Scientist: How does a small protein grip a surface where oily and aromatic side chains sit among charges of both signs? The target is ribosomal RNA large subunit methyltransferase J from Haemophilus influenzae, and the binder is an 89-residue minibinder.

Target: MLSYHHSFHAGNHADVLKHIVLMLILENLKLKEKGFFYLDTHSGVGRYRLSSNESEKTGEYKEGIGRLWDQTDLPEDIARYVKMIKKLNYGGKELRYYAGSPLIAAELLRSQDRALLTELHPSDYPILRNNFSDDKNVTVKCDNGFQQVKATLPPKERRGLVLIDPPYELKDDYDLVVKAIEEGYKRFATGTYAIWYPVVLRQQTKRIFKGLEATGIRKILKIELAVRPDSDQRGMTASGMVVINPPWTLETQMKEILPYLTKTLVPEGTGSWTVEWITPE

Starting binder: MLKEILELLIEALETGKSKNWYVHNLTYDVVNSKDFKEFMKKSKYSGLYNIIKKKADSTGIDLKNKKEVKKHLEIFKDFLKYLEEKEKQ

Structure prediction before any mutation:
């Protein structure tokens, strides 16, 4: 995977999965009046133009959010996600823009909730900051997201979500996400943690699962969607979310929608999905 | 549709209640349209086109700068008149 802006991948099948899970976790946190803290460790620019030269070169959004855009039979949880993206697009007439995790989170925040968005890339940070310059409950820092796990937890709210979504351009990221969970959980054991992961070489991805098992941390749910079988010759074939301390509803919600999502995103029939506990209660 | 997007943009700038990223999306779409380029070339604002486009392509309108907002509103309202007259032809 080249080291470049997420603009080439915005709205693809991985983003669809990631952002539905993100939405479901944050919606569950909103069921209680007490505020929550959201930490986004690798925020990117926060919103993406799908008509940009970068997005048109790959066209990946056409096989992600694009395949959901005009469906009339969406399951309710998927429909709410698509509605959020349609708001960026003037009520859904044309698919022009896609929301990154920062914007999805910001749209869901209440006045008592707050977010910290970190982005270290010098080209991305100013764009991210500008996108949220008028959001009083959103703080944007040009900083190492893994370090912010240590620096900001536990939050004063004692409730929240940490989203860990590094680029996986270096093999260290597979180990660093596990380390970030150890450091975060040690400080904030009741928090929810979500790690996005790609499947390019399955062996690398398994390091994450084995590393998390080795920590002894309980209640670790894996949610994965594959668009193709595993392969060593064709980039990313699947992606997933590992969620520590998931909301009690998440397993059921994902099992209900993943059959529809997989069929719709992978009409050629090569797709599959998994919802399983790496470590149960 | 460009005209609908432009109307939303004018409303957002007039009310001052819209999020920065929303106004930026609208501004980008209006400013980078072929009709806006044609309008600006023919208008009294032609010398401002490159500055407005550069701004739209990067940070968008500085919503805290009242003078900048007022100038953009003036231009966009005239552009709306241009589009309405073009429809009659």
């Amino acid at each position: 995977m080249l080291s470049y802006h997420h603009s080439f991948h915005a709205g693809n099948h991985a983003d669809v999965l990631k952002h539905i899970v993100l939405m479901l976790i944050l919606e569950n946190l909103k069921l209680k009046e007490k505020g929550f803290f959201y930490l986004d460790t690798h925020s990117g620019v926060g919103r993406y133009r799908l008509s940009s030269n970068e997005s048109e070169k790959t066209g990946e959004y056409k096989e992600g959010i694009g395949r959901l855009w005009d469906q009339t039979d969406l399951p309710e949880d998927i429909a709410r996600y698509v509605k959020m993206i349609k708001k960026l697009n003037y009520g859904g007439k044309e698919l022009r823009y896609y929301a990154g995790s920062p914007l999805i989170a910001a749209e869901l925040l209440r006045s008592q909730d707050r977010a910290l968005l970190t982005e270290l890339h010098p080209s991305d940070y100013p764009i991210l900051r500008n996108n949220f310059s008028d959001d009083k409950n959103v703080t944007v820092k040009c900083d190492n997201g893994f370090q912010q796990v240590k620096a900001t937890l536990p939050p004063k709210e004692r409730r929240g979500l940490v989203l860990i979504d590094p680029p996986y351009e270096l093999k260290d990221d597979y180990d660093l996400v596990v380390k970030a969970i150890e450091e975060g959980y040690k400080r904030f054991a009741t928090g929810t943690y979500a790690i996005w992961y790609p499947v390019v070489l399955r062996q690398q991805t398994k390091r994450i699962f084995k590393g998390l098992e080795a920590t002894g941390i309980r209640k670790i749910l894996k949610i994965e969607l594959a668009v193709r079988p595993d392969s060593d010759q064709r980039g990313m074939t699947a992606s997933g979310m590992v969620v520590i301390n998931p909301p009690w509803t998440l397993e059921t919600q994902m099992k209900e929608i993943l059959p529809y999502l997989t069929k719709t995103l992978v009409p050629e029939g090569t797709g599959s999905w998994t919802v399983e506990w790496i470590t149960p209660e | 549709m460009l005209k609908e997007i432009l109307e939303l943009l004018i409303e957002a700038l007039e009310t001052g209640k819209s999020k920065n990223w929303y106004v930026h999306n609208l501004t980008y779409d209006v400013v980078n349209s072929k009709d806006f380029k044609e309008f600006m070339k023919k208008s009294k604002y032609s010398g401002l086109y490159n500055i407005i486009k550069k701004k739209a392509d990067s940070t968008g309108i500085d919503l805290k700068n009242k003078k900048e907002v007022k100038k953009h509103l003036e231009i966009f309202k005239d552009f709306l008149k241009y589009l309405e007259e073009k429809e009659k032809q």

Colleague: It has to combine close packing with well-placed polar partners. All structures and binding effects here come from computation, not measurement. Each design is compared with the reference, the best one so far.

Scientist: Does K19F make the binder bind the target better?

Colleague: No, it is predicted to bind worse. The binder's K19, in a loop, forms a salt bridge with target D135. Phenylalanine cannot pair with that charge, and the design has no reliable modelled pose.

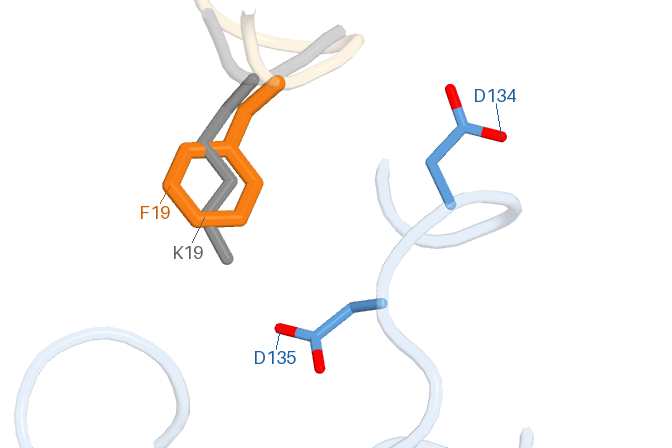
K19F near target D134 and D135, with the old side chain gray, the new one orange and target residues blue. Throughout, dashed lines are the polar contacts of just the one model drawn; some don't hold up in repeat predictions, and the text doesn't count them.

Scientist: Does L8M, in the first helix, do anything to binding?

Colleague: Not really, it is predicted to be neutral. Leucine only grazes target Y90, while the more flexible methionine packs against it. Elsewhere, binder N20 loses a hydrogen bond to the target's N130 backbone, which may offset the gain.

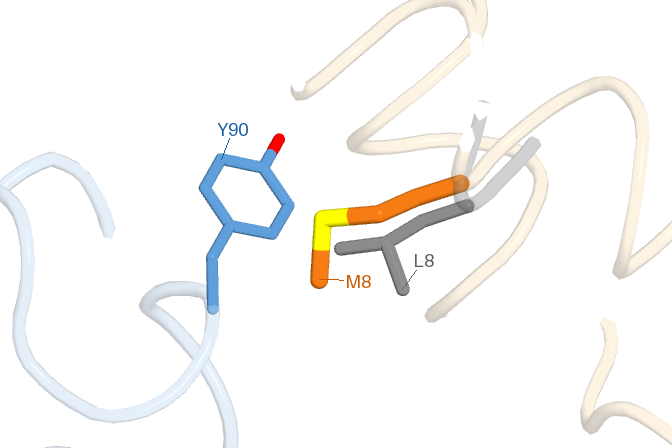
L8M beside target Y90.

Scientist: True or false: D29E, in the second helix, strengthens binding.

Colleague: False; predicted binding gets weaker. Aspartate hydrogen-bonds to target Y90 and Y97, forms a salt bridge with R96 and packs against all three. Glutamate keeps the charge but yields no dependable pose, so its extra carbon may overshoot these partners.

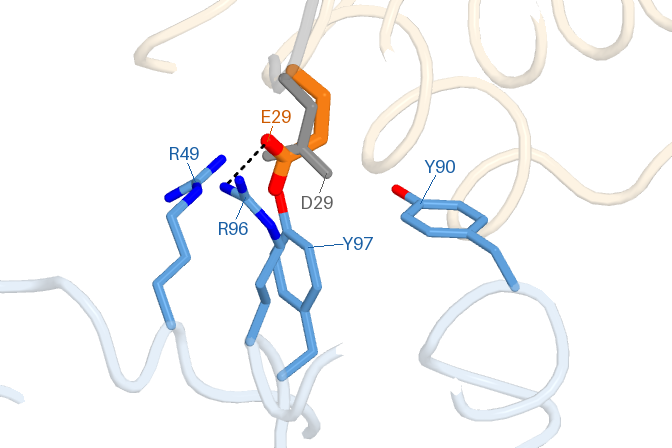
D29E with target R49, Y90, R96 and Y97.

Scientist: Does N20H improve binding?

Colleague: No, predicted binding stays about the same. In the second helix, histidine keeps asparagine's hydrogen bond to the target's N130 backbone and its backbone bond to D134. It trades a hydrogen bond with S133 for packing on N130, apparently an even exchange.

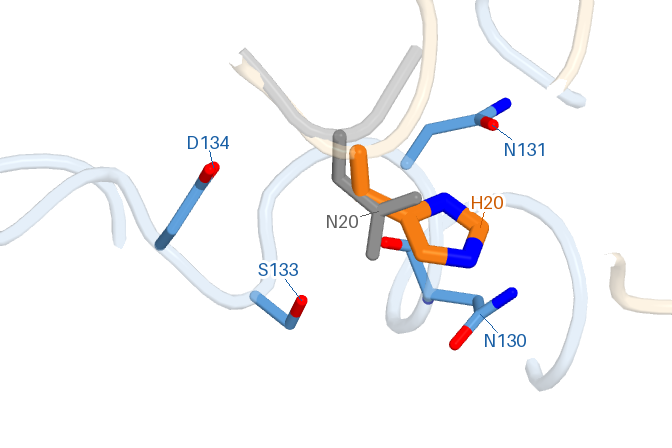
N20H among target N130, N131, S133 and D134.

Scientist: Does K19E have any effect?

Colleague: Yes, it weakens predicted binding, and no pose can be trusted. A negative charge replaces the lysine that pairs with target D135. Together with K19F, this suggests that the acidic loop needs a positive partner.

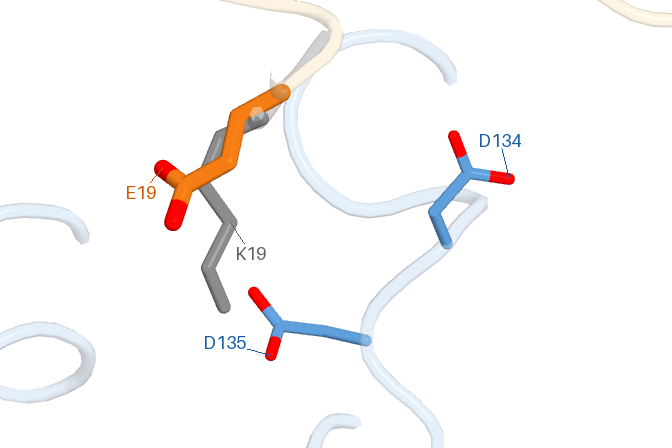
K19E near target D134 and D135.

Scientist: True or false: E4D strengthens binding.

Colleague: False; modelled binding is essentially unchanged. Both acids reach from the first helix to form a salt bridge with target K93, whose long, flexible side chain can probably accommodate either length.

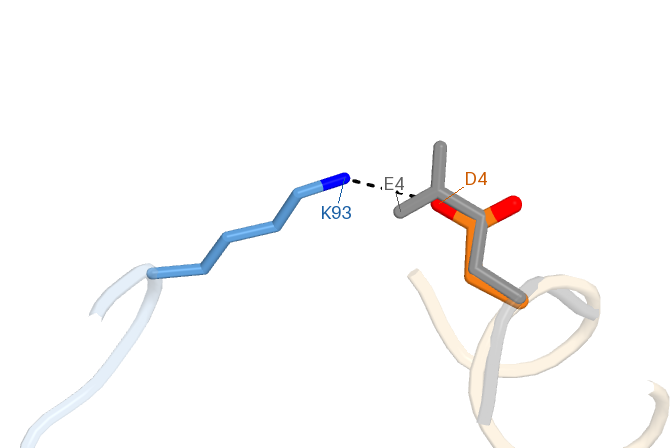
E4D beside target K93.

Scientist: Does D29V make it bind better?

Colleague: No, it is expected to bind worse, and its pose is uncertain. Valine's side chain offers neither a charge for target R96 nor hydrogen bonds for Y90 and Y97. Taken with D29E, this suggests that both reach and polarity matter.

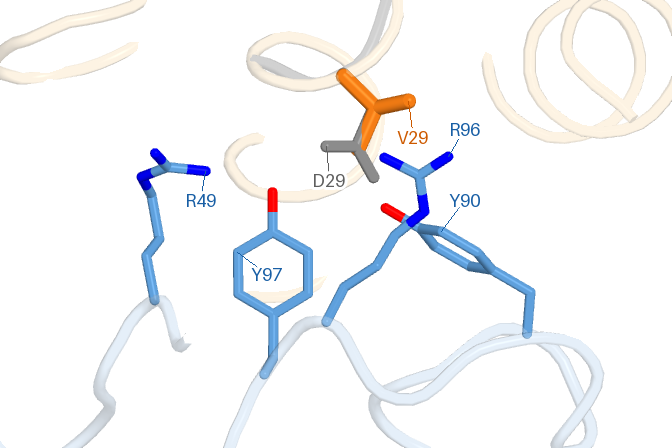
D29V laid onto the earlier design's pose, with target R49, Y90, R96 and Y97.

Scientist: Does Y28F change binding at all?

Colleague: Not really, the prediction is neutral. Either ring packs from the second helix onto target R49, so the hydroxyl seems dispensable in this design.

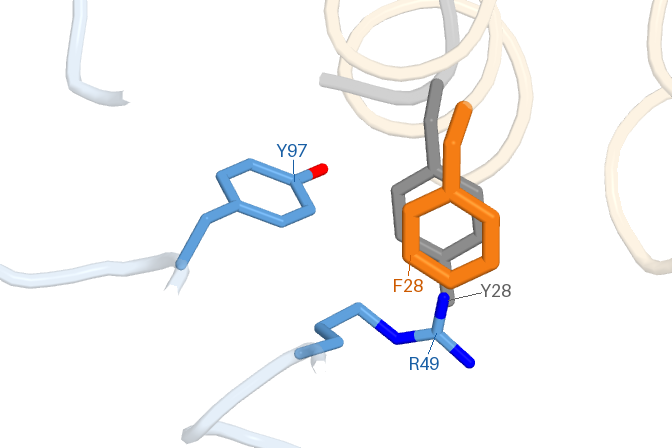
Y28F with target R49 and Y97.

Scientist: True or false: W21Y strengthens binding.

Colleague: True, predicted binding improves. Tryptophan, in the second helix, packs against target R47, L88 and L103. Tyrosine keeps those contacts, adds F132 and hydrogen-bonds to E107. A smaller ring with a polar tip may fit this partly oily, partly charged patch better. This design becomes the reference.

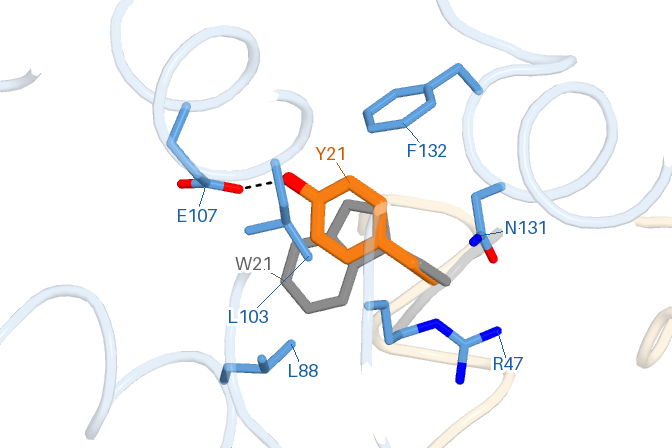
W21Y among target R47, L88, L103, E107, N131 and F132.

Scientist: Does Y28H give tighter binding?

Colleague: No, the model has it binding worse. Histidine still lies against target R49, but binder Y21 loses its packing on target R47. Since phenylalanine is tolerated, a larger, less polar ring probably suits this position.

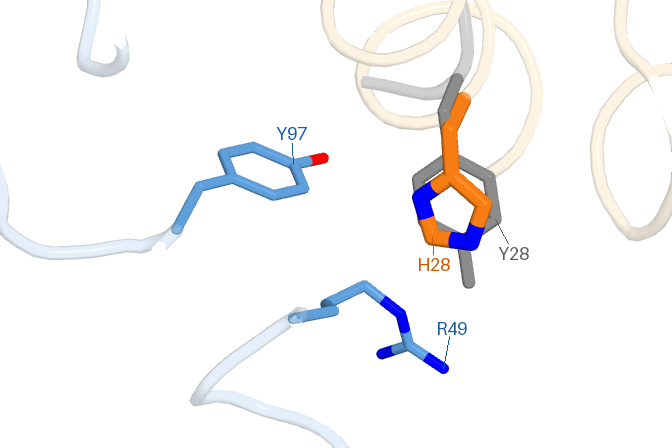
Y28H with target R49 and Y97.

Scientist: Does T59I, in a binder loop, do anything?

Colleague: Not really, it is computed to be neutral. The backbone hydrogen bond to target N130 survives, as it needs no particular side chain. Packing on N130 goes, as does binder N20's backbone bond to target D134, with little apparent cost.

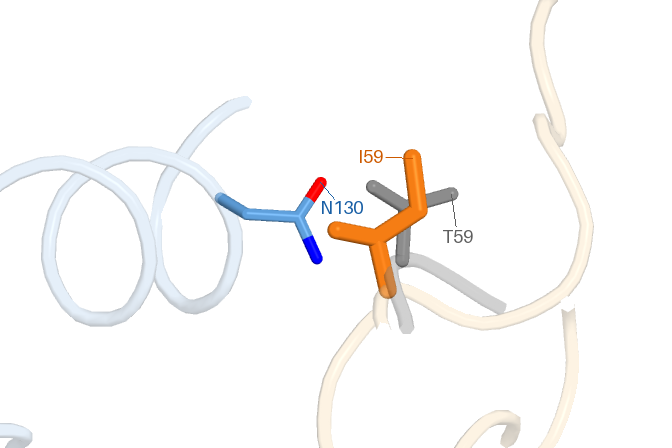
T59I beside target N130.

Scientist: True or false: L26Y, in the second helix, strengthens binding.

Colleague: True, predicted binding improves greatly. Both residues pack on target Y90, though tyrosine loses leucine's backbone hydrogen bond to it. Binder Y22 and N25 also let go of Y90, while L8 settles against it, and binder N20 gains packing on target N131 and a hydrogen bond to S133. Two aromatic rings may pack well and help reseat the interface, but the contacts don't fully explain so large a gain. The reference now carries W21Y/L26Y.

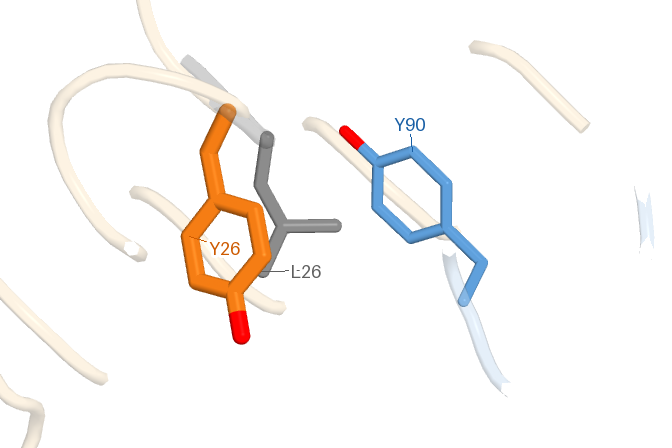
L26Y beside target Y90.

Scientist: Does T59I improve binding in this new reference?

Colleague: No, predicted binding again stays about the same. The backbone bond to target N130 holds, and packing shifts from P126 and I127 to P126 and N130. Among other changes, binder Y22 gains a hydrogen bond to target E107, while binder H24 switches its bond from target N131 to the N130 backbone. Either branched side chain seems to serve.

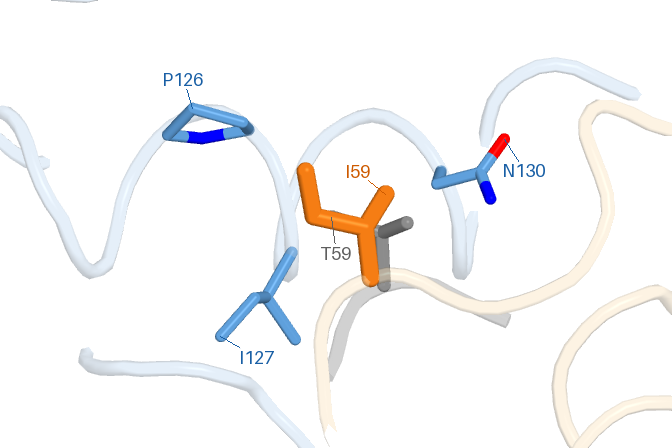
T59I with target P126, I127 and N130.

Scientist: Does Y22M affect binding?

Colleague: Yes, it weakens it in the prediction. Tyrosine, in the second helix, covers target K87 and L88, whereas methionine contacts only L88. Binder Y21 gains packing on target L88 but loses it on A106 and E107, and binder K19 loses its salt bridge to target D135. The broad ring may help hold its neighbors in place.

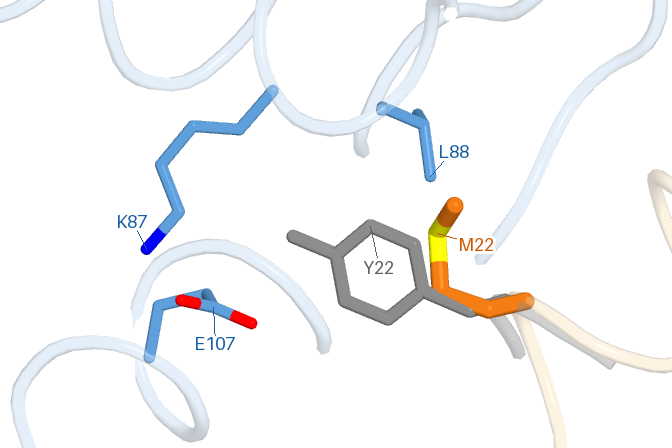
Y22M with target K87, L88 and E107.

Scientist: True or false: H24N strengthens binding.

Colleague: False; expected binding is essentially unchanged. Histidine, also in the second helix, packs on target R47 and hydrogen-bonds to N131. Asparagine gives up that packing but bonds to both N130 and N131. Binder Y21 and Y22 each gain a hydrogen bond and T59 loses one, so the changes seem to balance.

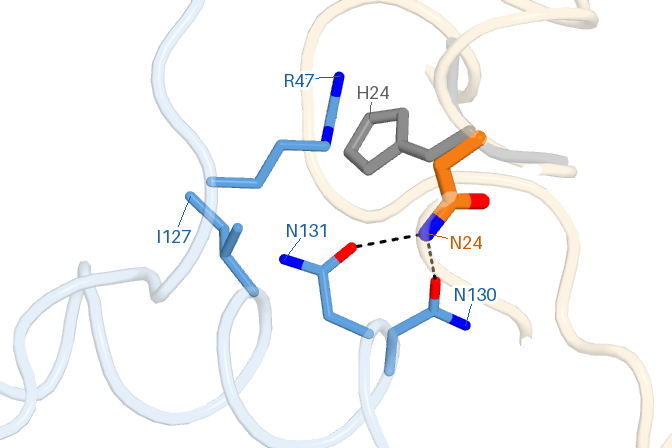
H24N among target R47, I127, N130 and N131.

Scientist: Does going back with Y21W make it bind better?

Colleague: No, it is predicted to bind worse. Both rings pack on target L103, A106, E107, N131 and F132, and both hydrogen-bond to E107, so that bond alone cannot explain tyrosine's advantage. Binder N20 loses a hydrogen bond to target D134, while binder Y22 gains one to E107. Tryptophan's bulk may be the problem, but the contacts leave the cause open.

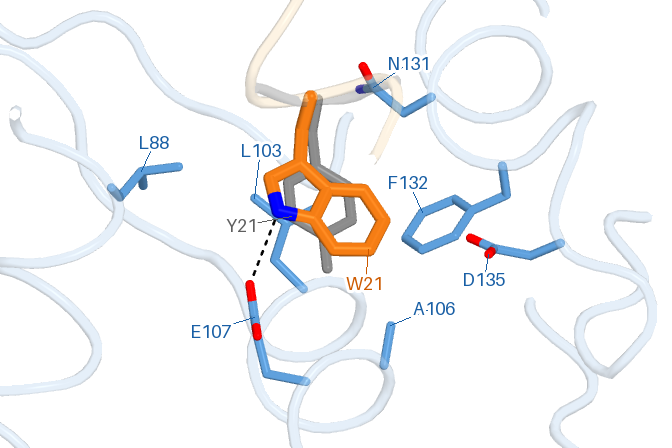
Y21W among target L88, L103, A106, E107, N131, F132 and D135.

Scientist: Does I10V do anything to binding?

Colleague: Not really, it is neutral in the model. Neither side chain at this position in the first helix makes lasting contact with the target, so trimming one carbon probably matters little.

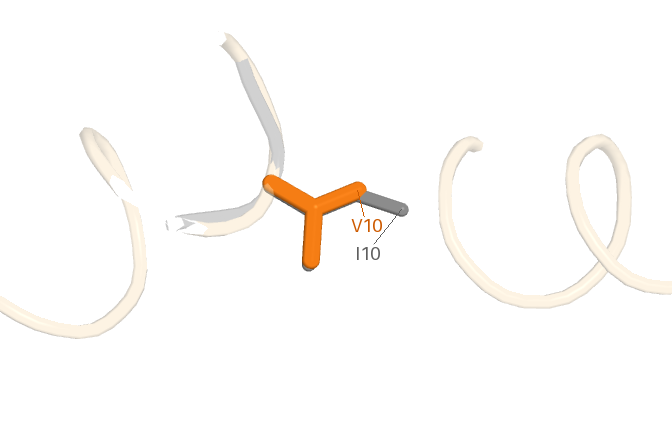
I10V, with no target residue close enough to be drawn.

Scientist: Which design is best overall?

Colleague: The one carrying W21Y/L26Y. It is predicted to bind far better than the starting binder, with a confidently modelled interface.

Final binder: MLKEILELLIEALETGKSKNYYVHNYTYDVVNSKDFKEFMKKSKYSGLYNIIKKKADSTGIDLKNKKEVKKHLEIFKDFLKYLEEKEKQ

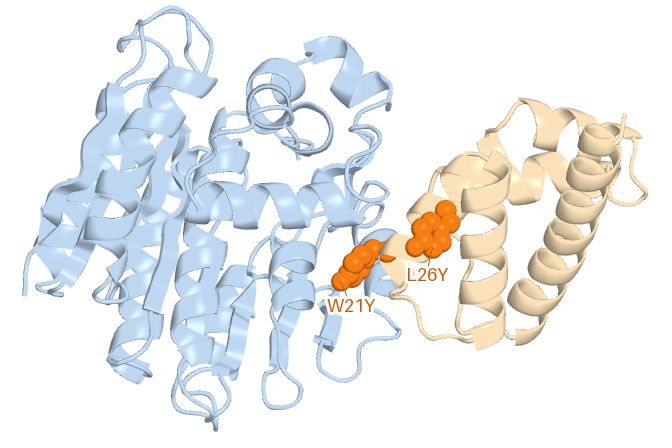
The whole final complex, with the target pale blue, the binder pale orange and the side chains that differ from the start as orange spheres.

Scientist: So what does this target want from a binder?

Colleague: The predictions favor an aromatic second helix with precisely placed charges nearby. They favor tyrosine at binder position 21 against target L103, E107 and F132, at 22 over K87 and L88, and at 26 against Y90. Position 28 suits a six-membered aromatic ring on target R49. Binder K19 supplies a positive charge for target D135, and binder D29 a short acid for Y90, R96 and Y97.

Binder N20 and N25 add hydrogen bonds, though N25 is never varied. Positions 4, 8, 10, 20, 24 and 59 tolerate the mutations tried, without a predicted gain. The predictions argue against removing or reversing the charge at 19, lengthening the acid at 29 or making it oily, and placing tryptophan at 21, methionine at 22 or histidine at 28.